User: The target is an importin N-terminal domain-containing protein from Opisthorchis viverrini, possibly just one domain of it. Where does this 84-residue minibinder sit on it?

Target: MSVDVGLLAVLEKSVSPVQQELEAAQHFLEKAAEADLVGLLRQLSDVLCNAECSPVVRMQAGLQLKNALYSKDANIKSVYKQRWLQLTPDERQYTKKNCLAALGIETTANSSAAQCVAYIACAELPAMQWPDLMNHLFENVVTARSSEVCKHATFETIGYICQTF

Starting binder: MSKKFKIKINFDDDDLNEEVFEEEIKEVKEEKEEEEDPEIKFILELIIQFLEIFKYALKTLGDSDKDVLKKYLRKAQKFIKKLQ

Expert: Its second and third helices lie against a mostly helical, largely nonpolar surface that includes target M134, F138, F155, I158 and C162, with F165 in a loop. All structures and outcomes here come from computation, not experiment.

User: What does L to E at position 69 do? Binder L69, in helix 3, rests on target F155.

Expert: Predicted binding is about the same, so the parent sequence, the best design so far, stays. The glutamate makes no steady contact, while binder K75 gains one with target G159. Other residues covering F155 may make the leucine dispensable.

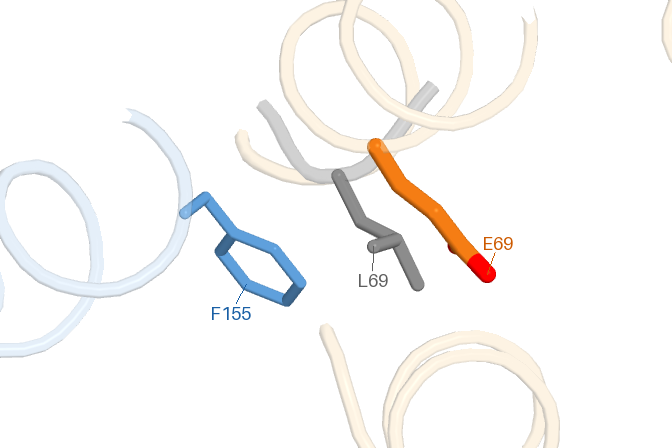
L to E at position 69 near target F155, with the old side chain gray, the new one orange and target residues blue. These views use one predicted model apiece and draw its polar contacts as dashes; only those that persist from model to model count as bonds in the text.

User: And A to L at position 57 with L to V at position 83? A57, in helix 2, touches target F155; L83, in helix 3, grazes F165.

Expert: The pair is predicted to impair binding and is dropped. The mutant has no reliable pose. Leucine might crowd the alanine's space, but neither change is tested alone.

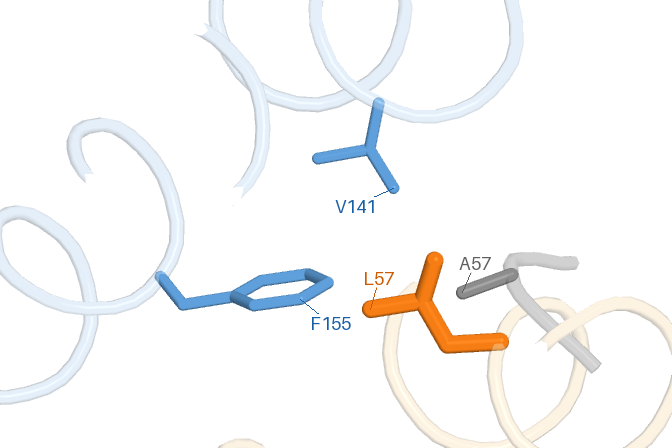
A to L at position 57, with target V141 and F155.

User: What about F to L at position 79, in helix 3, where the phenylalanine has no steady target contact?

Expert: This is predicted to improve binding greatly, and the mutant becomes the parent sequence. L79 nestles against target C162 and F165, binder I53 gains L137 and V141, and K75 reaches G159. The smaller, flexible side chain probably lets both helices settle closer.

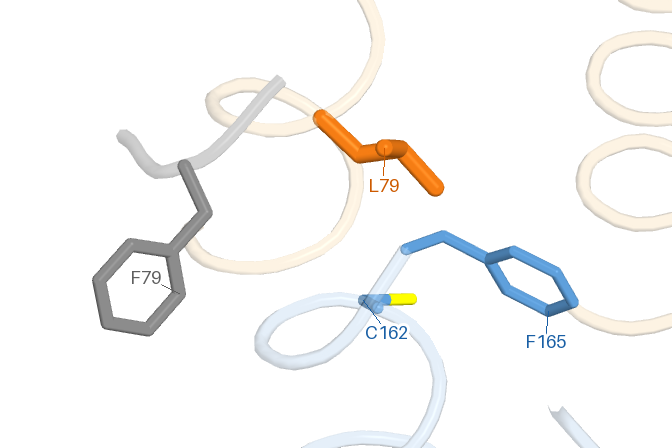
F to L at position 79 by target C162 and F165, with the old binder laid onto the new pose.

User: How about F to Y at position 50 with Y to R at position 72? F50, in helix 2, contacts target M134, I158, I161 and C162; Y72, in helix 3, contacts F155 and E156.

Expert: A large predicted loss of binding rules the pair out. No dependable pose emerges. Burying a hydroxyl among nonpolar residues could be costly, though the arginine may also contribute.

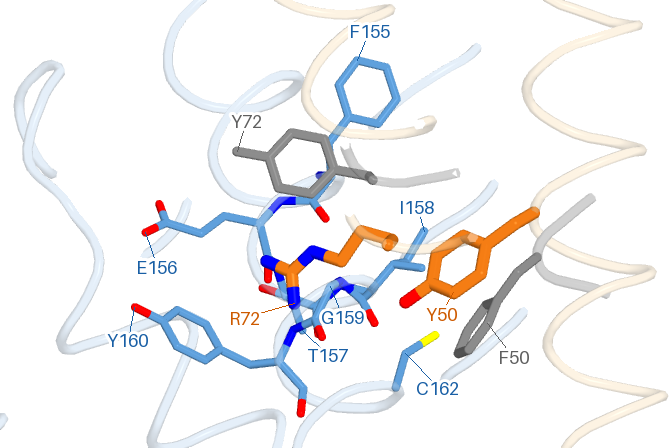
F to Y at position 50 and Y to R at position 72, laid onto the earlier pose, near target F155, E156, I158 and C162.

User: What happens with V to R at position 68? This helix 3 valine has no steady contact in the parent sequence.

Expert: The change is predicted to improve binding and is kept. R68 lies against target H152 and hydrogen-bonds to it, while binder T60 gains a hydrogen bond to the backbone of V141. A polar side chain may suit this edge of the site.

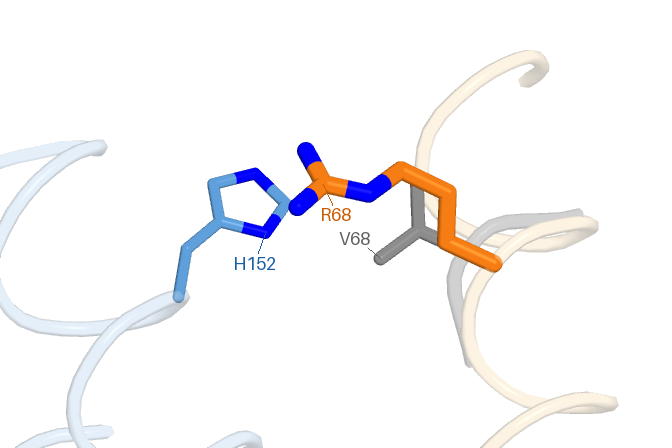
V to R at position 68, with target H152.

User: And Y to G at position 56 with Y to P at position 72? Y56, in helix 2, covers target F138 and V142; Y72 touches F155 and E156.

Expert: Together they are predicted to improve binding, and both carry forward. G56 only brushes the target, and P72 retains F155. Binder A57 gains V141 and R68 gains F155, though L46 loses M134 and K82 loses its hydrogen bond to Q163's backbone. Glycine and proline usually destabilize helices, but shedding bulk may allow a closer fit. Neither change can take the credit alone.

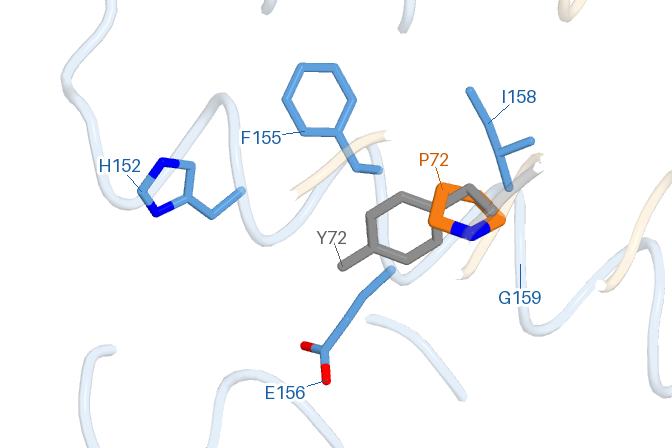
Y to P at position 72, near target H152, F155 and E156.

User: What of R to S at position 68, now touching target H152 and F155?

Expert: Predicted binding holds level, and R68 stays. Serine touches both residues too, although binder T60 loses its backbone hydrogen bond to K151. Arginine's length and charge seem unnecessary here.

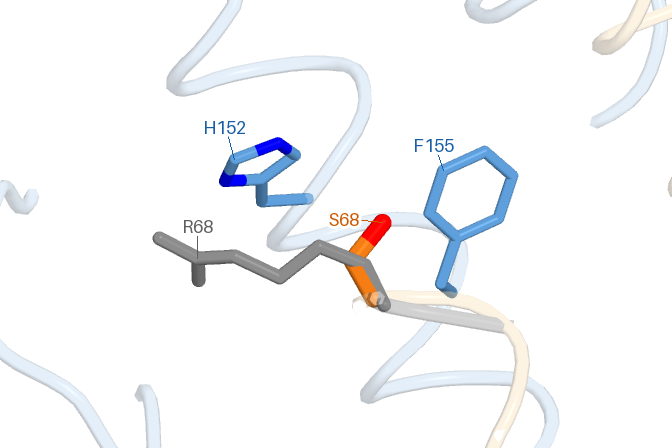
R to S at position 68, with target H152 and F155.

User: Does L to I at position 46 matter? L46, in helix 2, leans on target F165.

Expert: It makes little difference to predicted binding and is not adopted. Isoleucine meets M134 instead, and binder P72 loses F155. One nonpolar contact apparently substitutes for another.

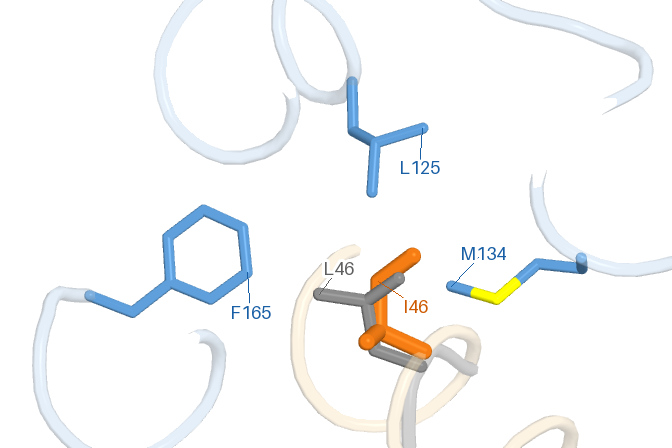
L to I at position 46, with target L125, M134 and F165.

User: And E to Y at position 52, in helix 2, which grazes target F138?

Expert: The prediction for binding is essentially unchanged, so E52 remains. Tyrosine also just skims F138, and binder T60 loses its backbone bond to K151. This position probably lies too far out to matter.

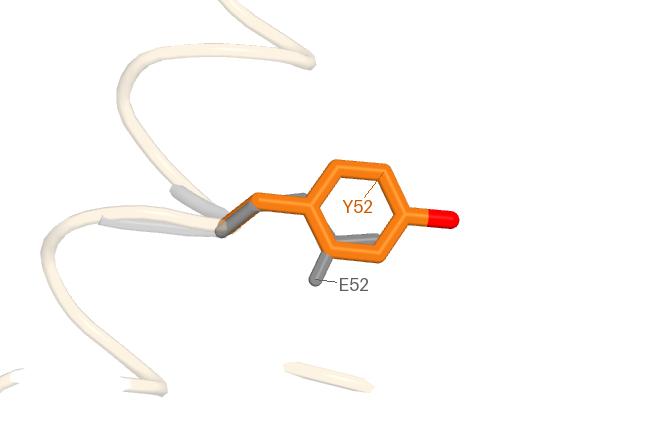
E to Y at position 52, with no target residue close enough to draw.

User: What about P to H at position 72, where proline meets target F155?

Expert: Histidine is predicted to impair binding, so proline stays. H72 touches F155 and E156, as tyrosine does, but binder R68 loses F155 and K75 loses a hydrogen bond to Q163. An aromatic ring here may hold helix 3 away.

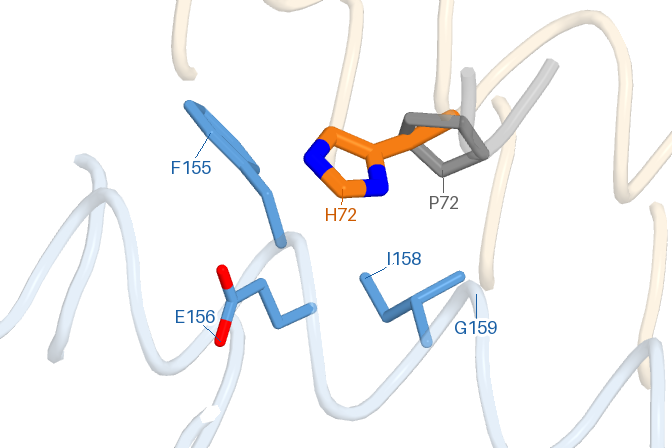
P to H at position 72, near target F155, E156, I158 and G159.

User: How does F to S at position 50 fare? F50 sits among target M134, I158, I161 and C162.

Expert: Predicted binding weakens, and the mutant is discarded. Serine hardly reaches the pocket. Binder L46 picks up M134 and I161, but I43 loses F165 and F54 loses F155. A small polar group likely leaves a cavity.

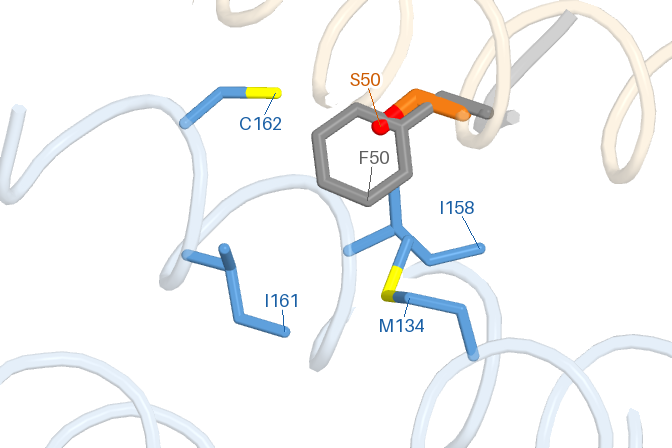
F to S at position 50, with target M134, I158, I161 and C162.

User: And I to V at position 43 with A to F at position 57? Both are in helix 2, I43 against target F165 and A57 against V141 and F155.

Expert: This pair is predicted to impair binding and is set aside. V43 loses steady contact, while F57 keeps alanine's partners. Binder R68 gains a salt bridge with E148, but T60 loses its hydrogen bonds to V141 and K151. The ring may displace T60, though the shorter valine could also be responsible.

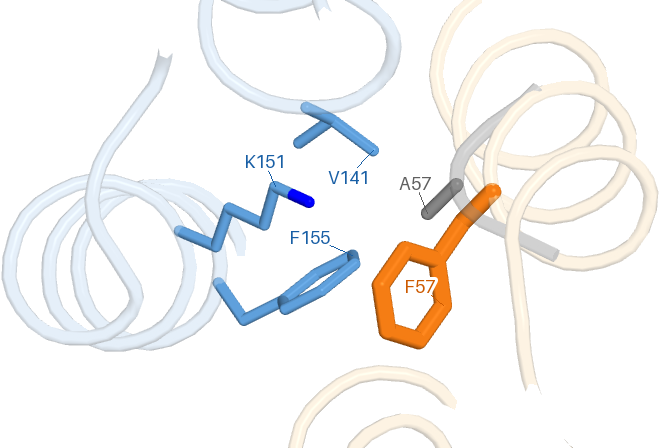
A to F at position 57, with target V141, K151 and F155.

User: What does Q to G at position 49 do? Q49, in helix 2, rests on target M134.

Expert: Binding is predicted to stay much the same, and Q49 is retained. Glycine scarcely touches M134, but binder L46 now does, perhaps compensating.

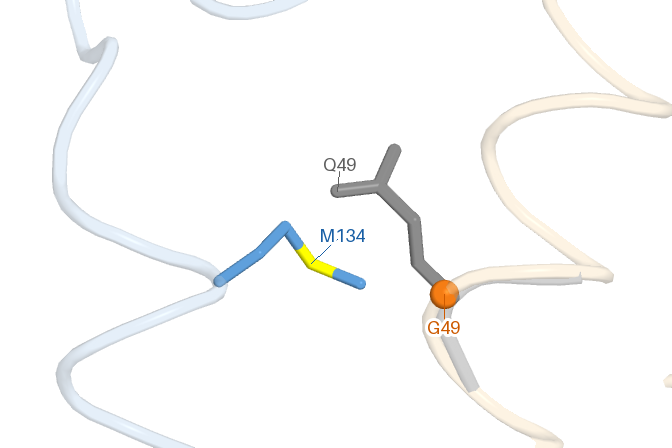
Q to G at position 49, with target M134.

User: How about F to Y at position 50 with R to Y at position 68? F50 contacts target M134, I158, I161 and C162; R68 contacts H152 and F155.

Expert: The combination is predicted to impair binding severely and is dropped. Both tyrosines keep those partners, but binder F54 loses F155 and T60 its backbone bond to K151. Both mutants carrying Y50 fare poorly, which casts suspicion on a buried hydroxyl without isolating it.

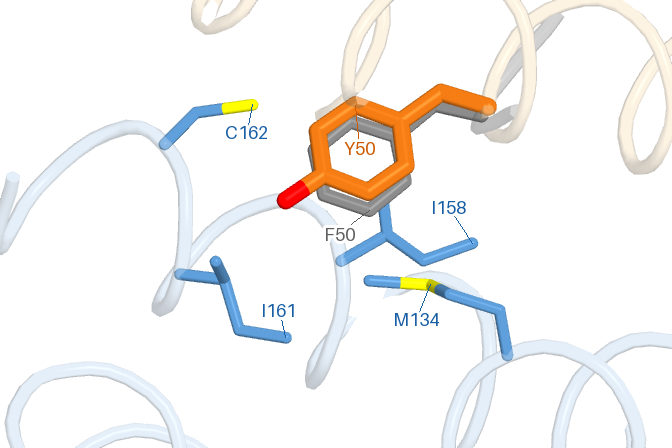
F to Y at position 50, with target M134, I158, I161 and C162.

User: And I to H at position 53, in helix 2, which packs against target L137, F138, V141 and I158?

Expert: Predicted binding falls sharply, so I53 stays. Histidine keeps only F138, and binder Q49, F54 and A57 lose contacts too. Gains elsewhere, including a salt bridge from binder D65 to target K151, do not compensate. A flat, polar ring probably fits this greasy hollow badly.

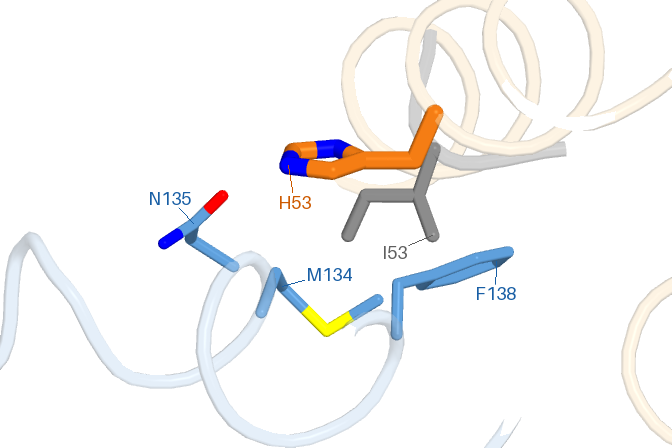
I to H at position 53 near target M134, N135 and F138, with the old binder laid onto the new pose.

User: Which design is best overall?

Expert: The one carrying L79, R68, G56 and P72. Its predicted binding is far better than the starting design's, and its interface is modelled with confidence.

Final binder: MSKKFKIKINFDDDDLNEEVFEEEIKEVKEEKEEEEDPEIKFILELIIQFLEIFKGALKTLGDSDKDRLKKPLRKAQKLIKKLQ

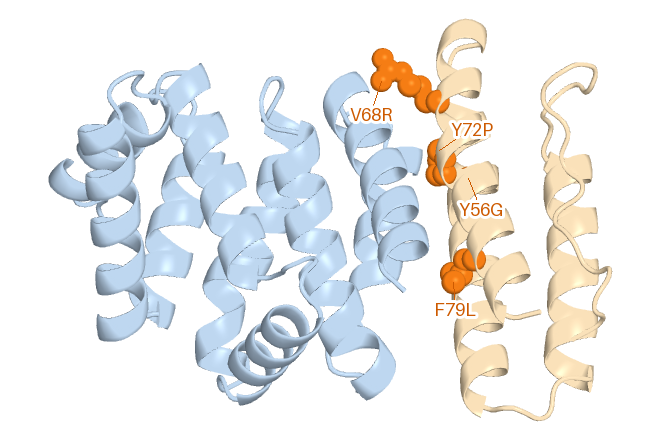
The final complex, with the target pale blue, the binder pale orange and side chains that differ from the start as orange spheres.

User: What does this target want from a binder?

Expert: The predictions favor a snug nonpolar core: phenylalanine at binder position 50 against target M134, I158, I161 and C162, isoleucine at 53 against L137, F138, V141 and I158, and leucine at 79 against C162 and F165. Around it, compact residues seem preferred at 72 and, less certainly, at 56 and 57, with binder T60 hydrogen-bonding to target V141 and K151. Arginine or serine suits position 68, while 46, 49, 52 and 69 tolerate the changes tried. The predictions argue against polar side chains at 50 and 53, phenylalanine at 79, histidine at 72 and probably bulk at 57.